Reading an antibody interface on a PepSY domain protein

The starting design is an antibody Fv, a paired VH and VL, set against a helix and nearby strand of a PepSY domain-containing protein from Aquificaceae.

The target: MKVLVILLFASLSFAGSYHDCIRNAVAIERAIEVARDYVGKPFKVWIGQSKRTGECYWKVNGTEGYIILKAETGEIIKFYRNR

The starting design: VH: DVQLQESGPSLVKPSQTLSLTCSVTGDSITSGRWSWIRKFPGNRLEYMGYVSRSGYIYYNPSLKSRISITRDTSKNQYYLDLNSVTTEDTATYYCANLRYGYWGQGTLVTVSA VL: DIVLTQSPATLSVTPGNSVSLSCRASQSVDILLHWYQQKSHESPRLLIKFADTRMSGIPSRFSGSGSGTDFTLSINSVETEDFGMYFCQQSFTDLRTFGGGTKLEIK

A model of the two together, with the target as the first chain:
């Protein structure tokens, strides 16, 4: 009973971690606003989660590039310029 | 053509508030990020803060206790207030949109008794 | 704060010769490094965005390179109108920071 409950709690922690990403992220409008200075006109926005670290990111594709932001703060991680 | 123009007093006494206006023509101030930047004697540039498209405000942490940035979208203007100035705040003040490289001509503000 | 260190502080050059200006960041700024020219009594003029992208109207003798922490502005065959101050600026953080500048002067 207790061992099974612990294992179920650990599994729910991983699933709850992605739900926590969404809940703790800066608003989508904020992510798009930050991205506009770098990617041109944004056309795709989503939240990704690193399977390795559990960290969450806003990801934004635009006409001039692709940018990755920390989900909780909107800080830039990486920018890829289109060719 | 987008143009930015700073206006305000050129002389401010210590302990008073430095207040500047940036007037923007040729683009809406709700279209991007609009900044205040100052250049000290000796050519050191300091970023002061911005107002974003949605009205979000960012302040340089070193100024956060004394700075206010606001805007009036109906006048297409945004503003800088810097409180409790000292002679160390003597600088040329610029408004700018750094994404496109738009800068005002700059206005020298001298803080002197 | 991300510190941008520019070198040399002053660069003397005879028109027609080529020069390279250095900007080093205290931590990675990816390609989010931009170059400005500022002549006496003028506002800064954006030359290069994103390390290597020349702005419209900027002569092809200006070029930029680098990523991460080390960046270079190159001016091939310096012309007399090129003399003045050059600044780098990073946009990796909301707190934009500028380098101390390189003065390009006639030799």
């Amino acid at each position: 009973m207790k061992v099974l409950v612990i294992l179920l709690f650990a599994s729910l922690s991983f699933a709850g971690s992605y739900h926590d990403c969404i809940r703790n992220a800066v608003a989508i409008e904020r992510a798009i606003e930050v991205a506009r200075d770098y990617v041109g006109k944004p056309f795709k926005v989503w939240i990704g989660q690193s399977k390795r670290t559990g960290e969450c990111y806003w990801k934004v594709n635009g006409t001039e590039g692709y940018i990755i932001l920390k989900a909780e703060t909107g800080e830039i991680i990486k920018f890829y310029r289109n060719r | 053509d987008v143009q930015l123009q700073e206006s305000g007093p050129s002389l401010v006494k210590p302990s008073q508030t430095l207040s500047l206006t940036c007037s923007v023509t040729g683009d809406s101030i709700t279209s991007g990020r609009w900044s205040w930047i100052r250049k000290f004697p000796g050519n050191r540039l300091e970023y002061m803060g911005y107002v974003s498209r949605s009205g979000y405000i960012y302040y340089n942490p070193s100024l956060k206790s004394r700075i206010s940035i606001t805007r009036d979208t109906s006048k297409n203007q945004y503003y800088l207030d810097l409180n409790s100035v000292t002679t160390e705040d003597t600088a040329t003040y610029y408004c700018a949109n750094l994404r496109y490289g738009y800068w005002g001509q700059g206005t020298l503000v001298t803080v002197s008794a | 704060d991300i510190v941008l260190t520019q070198s040399p502080a002053t660069l003397s050059v005879t028109p027609g010769n080529s020069v390279s200006l250095s900007c080093r960041a205290s931590q990675s700024v990816d390609i989010l490094l931009h170059w400005y020219q500022q002549k006496s009594h003028e506002s800064p003029r954006l030359l290069i965005k994103f390390a290597d992208t020349r702005m419209s109207g900027i002569p092809s003798r200006f070029s930029g390179s680098g990523s991460g922490t080390d960046f270079t502005l190159s001016i091939n065959s310096v012309e007399t109108e090129d003399f003045g101050m050059y600044f780098c600026q990073q946009s990796f953080t909301d707190l934009r920071t500028f380098g101390g500048g390189t003065k390009l002067e006639i030799k």

Numbering runs sequentially along each chain. Binder residues carry a VH or VL label, and unlabelled residues belong to the target. VH meets the helix at Arg30, Glu33, Arg36 and Asp37. VL reaches that helix too, including Tyr38, and covers Ile76 and the strand residues Lys78, Phe79 and Arg81.

All structures and outcomes here are computed predictions, not measurements. Each candidate is built on and compared with the current lead, initially the starting design.

Q: Would VH R33Y be predicted to disrupt binding?

A: Yes, severely. VH Arg33, in CDR-H1, lies against Asp37 and forms a salt bridge with it, despite the like charge of Arg30 nearby. Tyrosine cannot supply that charge pairing, and the candidate finds no reliable pose.

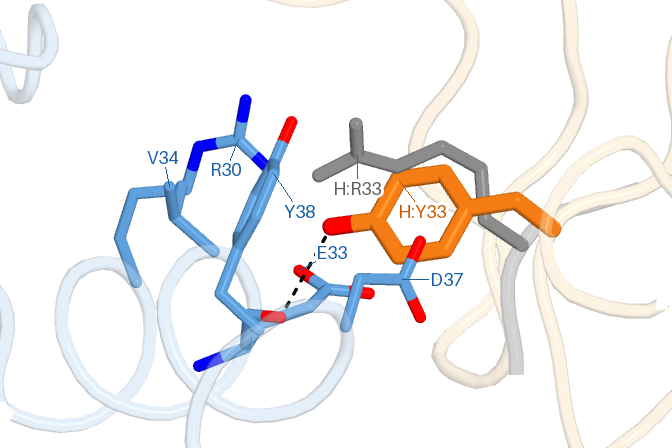
VH R33Y near target Arg30, Glu33 and Asp37, with the old side chain gray, the new one orange and target residues blue. Throughout, dashed lines are the polar contacts of just the one model drawn; the text follows the consensus of the predictions, so the two can differ.

Q: Is VH R33F likely to make the binder stickier?

A: No, it is predicted to be less sticky, though the drop is smaller than with tyrosine. Its placement is also uncertain. Both rings remove the positive charge facing Asp37, the likely shared cause.

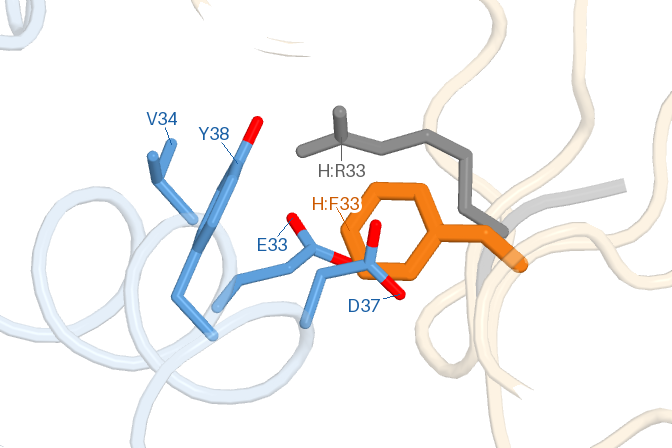
VH R33F near target Glu33, Val34, Asp37 and Tyr38.

Q: What does VL L32W do to predicted binding?

A: It weakens it greatly. VL Leu32, in CDR-L1, nestles against Tyr38, Ile76 and Phe79. Tryptophan is hydrophobic too but may be too bulky here, although there is no trustworthy pose to confirm that.

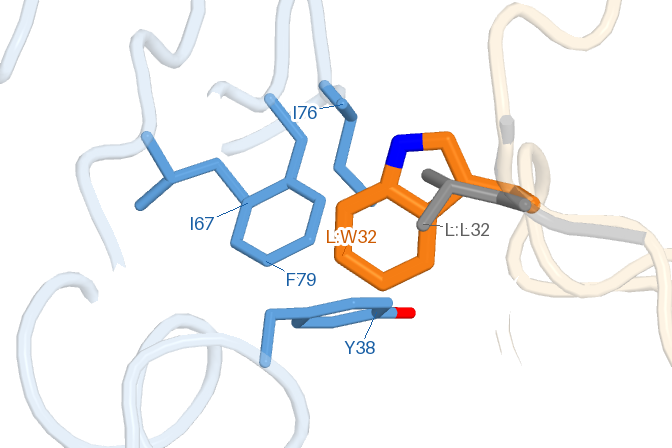
VL L32W overlaid on the lead's pose, near target Tyr38, Ile76 and Phe79.

Q: I need predicted binding at least as good as the current lead's. Does VL F50Y clear that bar?

A: No, it falls far short. VL Phe50, in CDR-L2, rests on Tyr38 and Phe79 and makes a backbone hydrogen bond with Arg81. The candidate cannot be placed with confidence, perhaps because the added hydroxyl fits poorly among those rings.

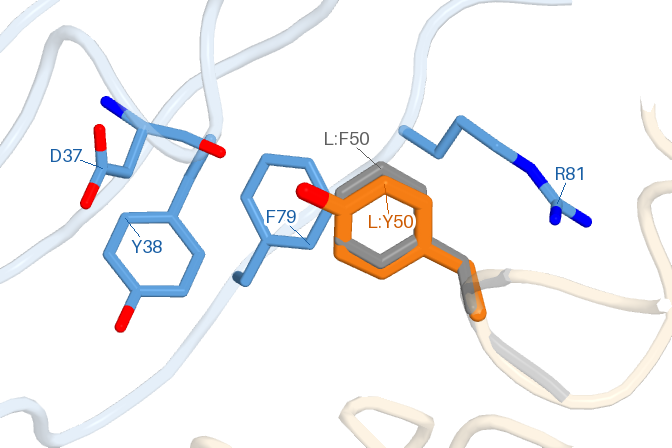
VL F50Y overlaid on the lead's pose, near target Tyr38, Phe79 and Arg81.

Q: Would VL S91V be expected to disrupt binding?

A: No, it enhances predicted binding. VL Ser91, in CDR-L3, offers Tyr38 only a backbone hydrogen bond. Valine keeps that bond and adds nonpolar contact with the same residue, which may account for the gain. This candidate becomes the current lead.

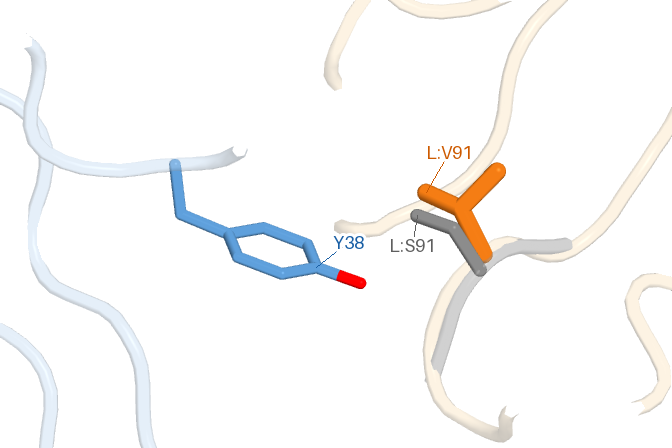
VL S91V beside target Tyr38.

Q: Is VL D30V likely to make the binder stickier?

A: No, likely much less sticky. VL Asp30, in CDR-L1, lies along Lys78, pairs with its charge and hydrogen bonds to the backbone of Phe79. Valine's side chain can make neither polar interaction, and no dependable pose emerges.

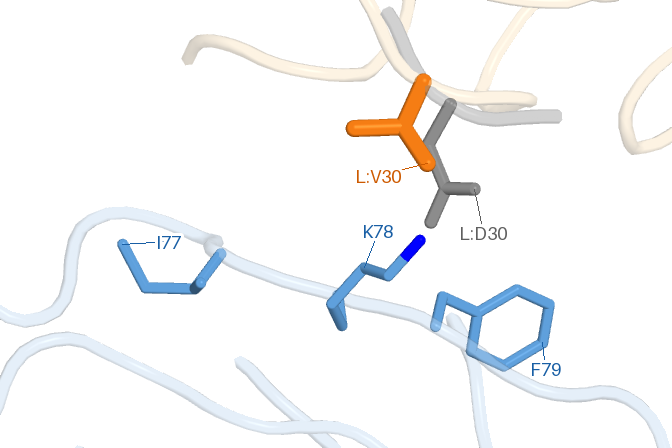
VL D30V near target Ile77, Lys78 and Phe79.

Q: What does VH S52A do to modelled binding?

A: Nothing notable; it holds steady. VH Ser52, in CDR-H2, touches Glu33 and hydrogen bonds to it. Alanine keeps only the touch, suggesting that this bond is dispensable. The lead keeps serine.

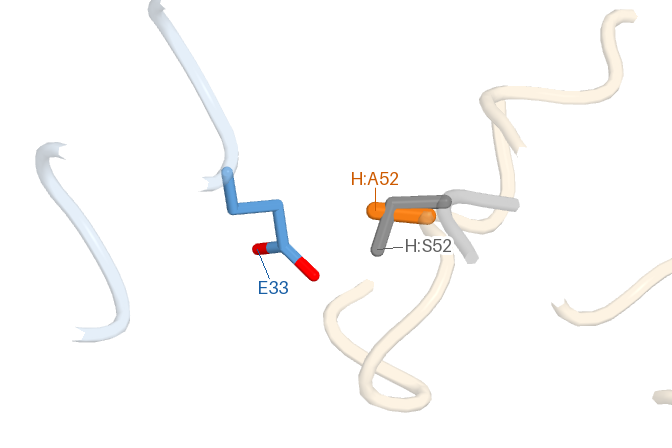
VH S52A beside target Glu33.

Q: Does VL R96F at least match the current lead in predicted binding?

A: No, it misses by a wide margin. VL Arg96, in CDR-L3, forms a salt bridge with Asp37 and a hydrogen bond with Tyr38. Phenylalanine can provide neither, and its binding position is left unresolved.

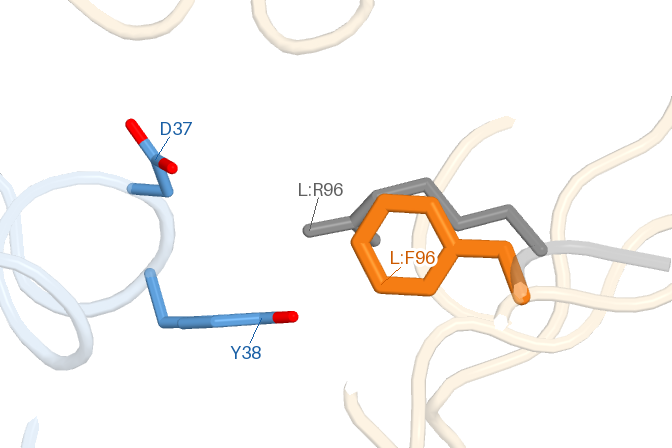
VL R96F near target Asp37 and Tyr38.

Q: Would VH Y56N be predicted to disrupt binding?

A: No, binding looks undisturbed. VH Tyr56, in CDR-H2, leans on Arg30, which the shorter asparagine only grazes. VH Ser52 also loses its packing against Glu33. Neither contact seems to count for much, but with no gain the lead stands.

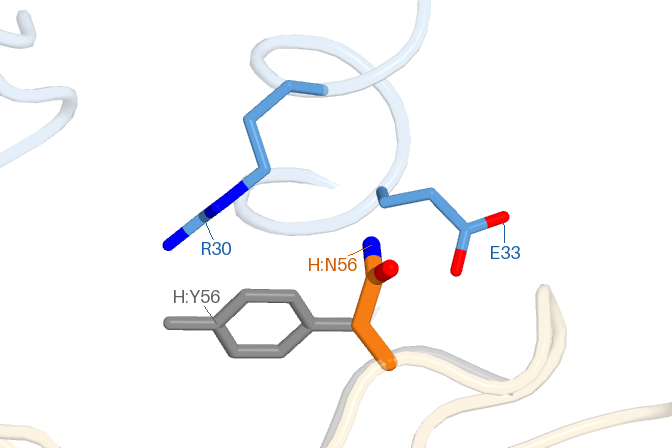
VH Y56N near target Arg30 and Glu33.

Q: Is VL D30E likely to make the binder stickier?

A: No, likely less sticky. Glutamate retains the packing and salt bridge with Lys78, and VL Phe92 gains contact with Ile77, but the hydrogen bond to the Phe79 backbone goes. The right charge appears to need the right reach too.

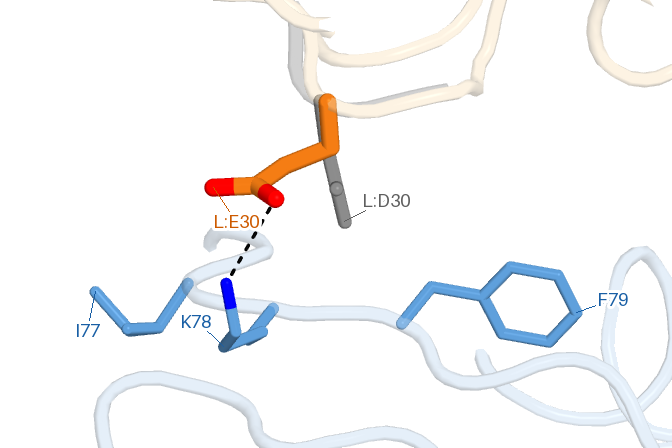
VL D30E near target Ile77, Lys78 and Phe79.

Q: What does VH S54G do to predicted binding?

A: Very little. VH Ser54, in CDR-H2, hydrogen bonds to Glu33 through both backbone and side chain. Glycine preserves the backbone bond, which may be enough. Elsewhere, VL Thr53 loses its bond to Arg81 without evident cost. The lead is unchanged.

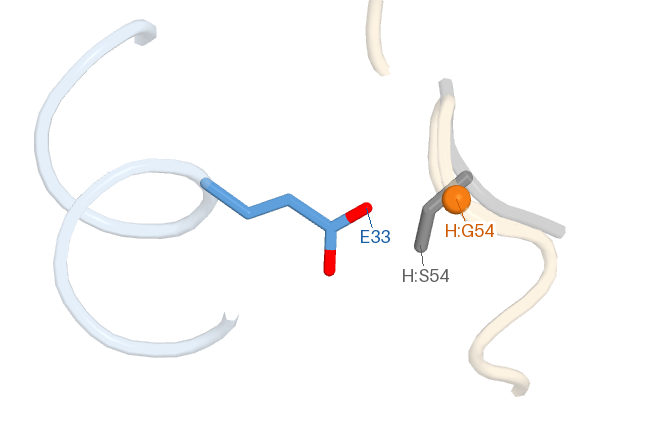
VH S54G beside target Glu33.

Q: The bar is the current lead's predicted binding. Does VL R96Y clear it?

A: No, it falls short, though by less than phenylalanine did. Tyrosine merely brushes Tyr38 and makes neither of arginine's polar contacts. Its hydroxyl is apparently no replacement for a long, charged hydrogen bond donor.

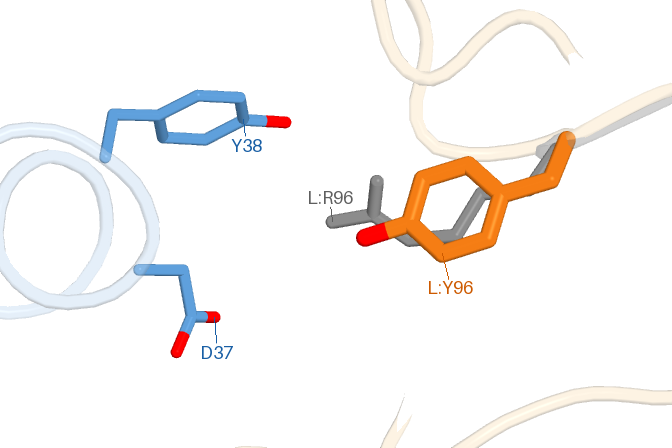
VL R96Y near target Asp37 and Tyr38.

Q: Would VL R96I be expected to disrupt binding?

A: Yes, heavily, and no convincing pose is found. Isoleucine has no polar group for Asp37 or Tyr38. Since it fares poorly just as the rings do, the trouble is probably the loss of arginine more than aromatic bulk.

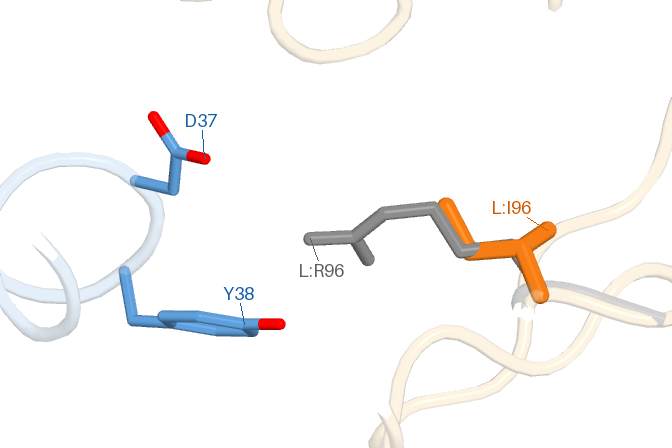
VL R96I overlaid on the lead's pose, near target Asp37 and Tyr38.

Q: Is VL L32N likely to make the binder stickier?

A: No, likely unchanged. Asparagine loses leucine's contact with Ile76 and only skims Tyr38 and Phe79. The hydrogen bonds from VL Asp30 to Phe79 and VL Thr53 to Arg81 also vanish, as does the packing of VH Ser52 on Glu33. The contacts do not explain why this is tolerated, and they caution against blaming the Phe79 bond alone for the VL D30E result. Leucine stays.

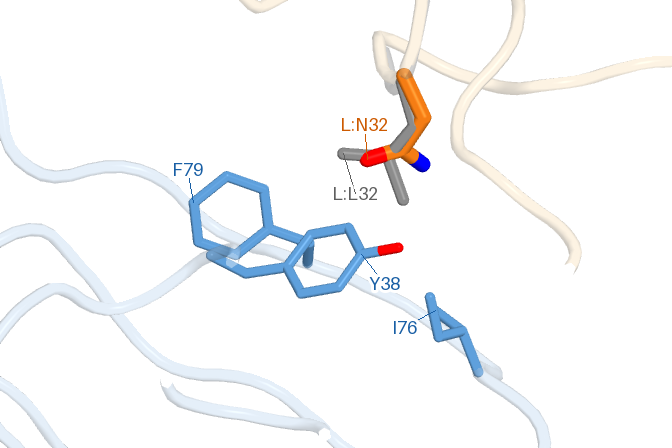
VL L32N near target Tyr38, Ile76 and Phe79.

Q: What does VH R53Y do to predicted binding?

A: It strengthens it greatly. VH Arg53, in CDR-H2, lies against Glu33 and Arg36, placing two positive charges close together. Tyrosine keeps both contacts, removes the like-charge pairing and adds a hydrogen bond to Asp37. Those changes plausibly outweigh the accompanying loss of the salt bridge between VL Arg96 and Asp37. The current lead now carries VL S91V + VH R53Y.

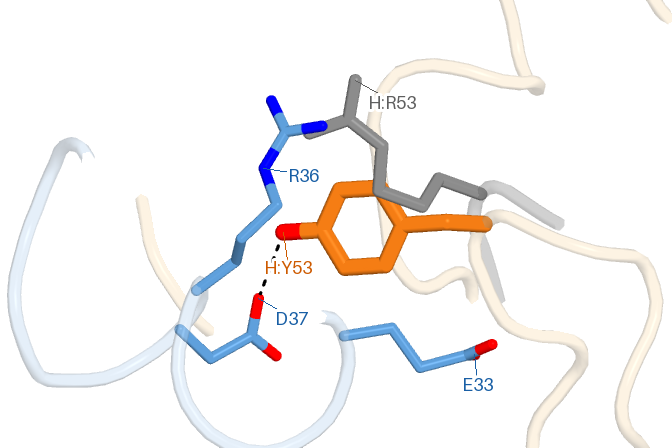
VH R53Y near target Glu33, Arg36 and Asp37.

Q: On this new background, does VL F50Y at least match the current lead's predicted binding?

A: No, it again falls far short. Tyrosine keeps the Phe79 contact and the backbone bond with Arg81 but loses the packing on Tyr38. Elsewhere, VH Tyr56 meets Glu33, VH Arg99 forms a salt bridge with Glu64, and VL Arg96 regains its bridge to Asp37. These additions do not compensate, suggesting that the fit against Tyr38 matters more.

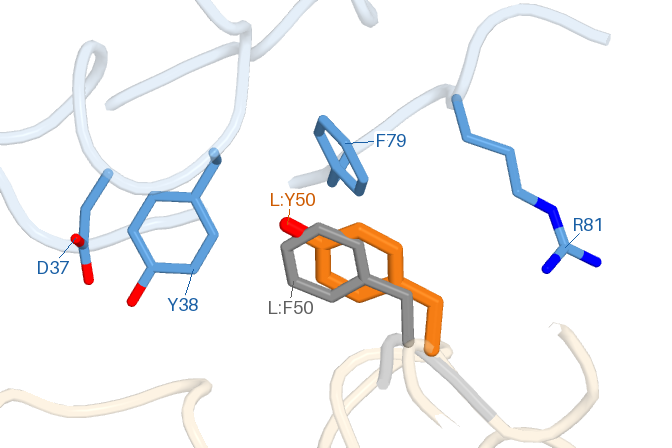
VL F50Y near target Tyr38, Phe79 and Arg81.

Q: Would VL V91M be predicted to disrupt binding?

A: No, binding looks about the same. In the current lead, VL Val91 shows only its backbone bond to Tyr38, without the earlier packing. Methionine keeps the bond and restores packing, to no clear benefit, so that contact is probably not the whole story here. Valine stays.

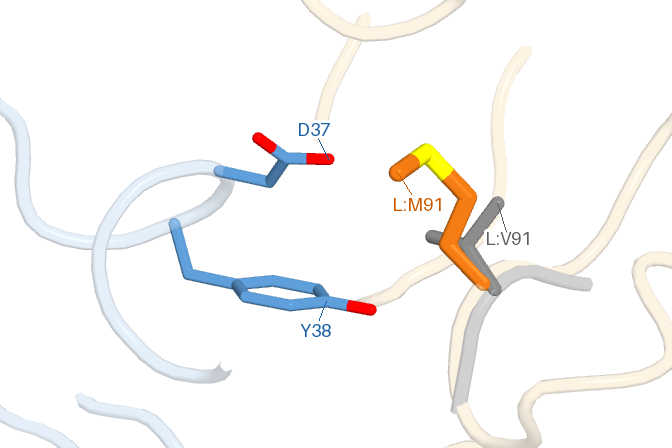
VL V91M near target Asp37 and Tyr38.

Q: Is VL F92L likely to make the binder stickier?

A: No, likely less sticky. VL Phe92, in CDR-L3, spans Ile76 and Ile77, while leucine reaches only Ile76. VL Arg96 recovers its salt bridge with Asp37, but that apparently cannot offset the reduced hydrophobic cover.

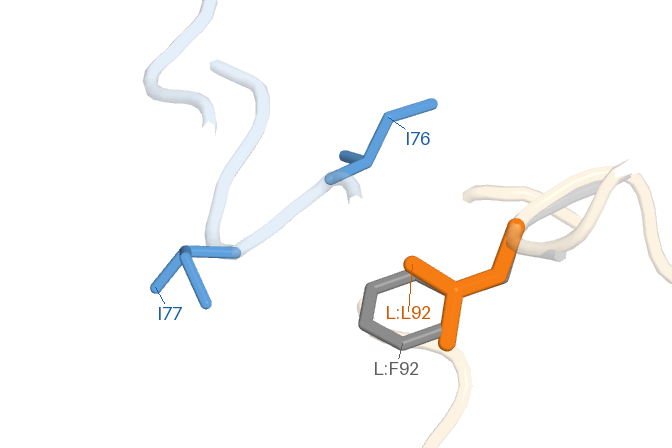
VL F92L near target Ile76 and Ile77.

The best design overall is VL S91V + VH R53Y, with a confidently modelled interface and far better predicted binding than the start.

Its sequence: VH: DVQLQESGPSLVKPSQTLSLTCSVTGDSITSGRWSWIRKFPGNRLEYMGYVSYSGYIYYNPSLKSRISITRDTSKNQYYLDLNSVTTEDTATYYCANLRYGYWGQGTLVTVSA VL: DIVLTQSPATLSVTPGNSVSLSCRASQSVDILLHWYQQKSHESPRLLIKFADTRMSGIPSRFSGSGSGTDFTLSINSVETEDFGMYFCQQVFTDLRTFGGGTKLEIK

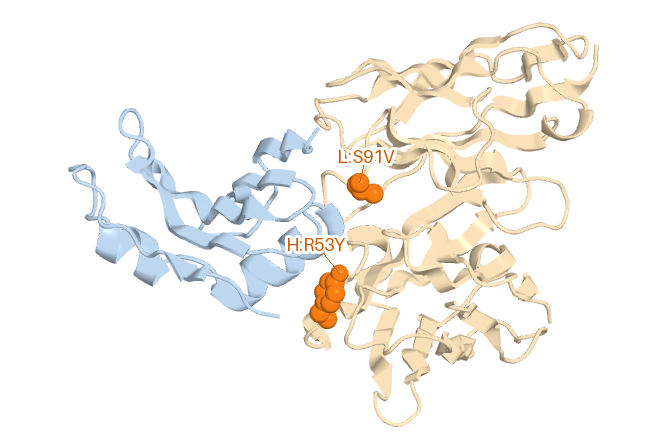
The whole final complex, with the target pale blue, the binder pale orange and the side chains that differ from the start as orange spheres.

Along the target's helix, the predictions favor arginine at VH 33 to pair with Asp37, and tyrosine at VH 53 to lie against Arg36 without repelling it. They also favor arginine at VL 96, which hydrogen bonds to Tyr38 even when its salt bridge is absent. At Lys78, they prefer the short acid aspartate at VL 30.

Around Tyr38, Ile76, Ile77 and Phe79, they favor well-fitted nonpolar side chains: phenylalanine at VL 50 and VL 92, and valine or methionine at VL 91. VL 32 accepts leucine or asparagine, and VH 52, 54 and 56 each tolerate a smaller residue. The changes to avoid, by these predictions, are uncharged replacements at VH 33 or VL 96, a longer or neutral residue at VL 30, tryptophan at VL 32, a hydroxyl on the VL 50 ring and less reach at VL 92.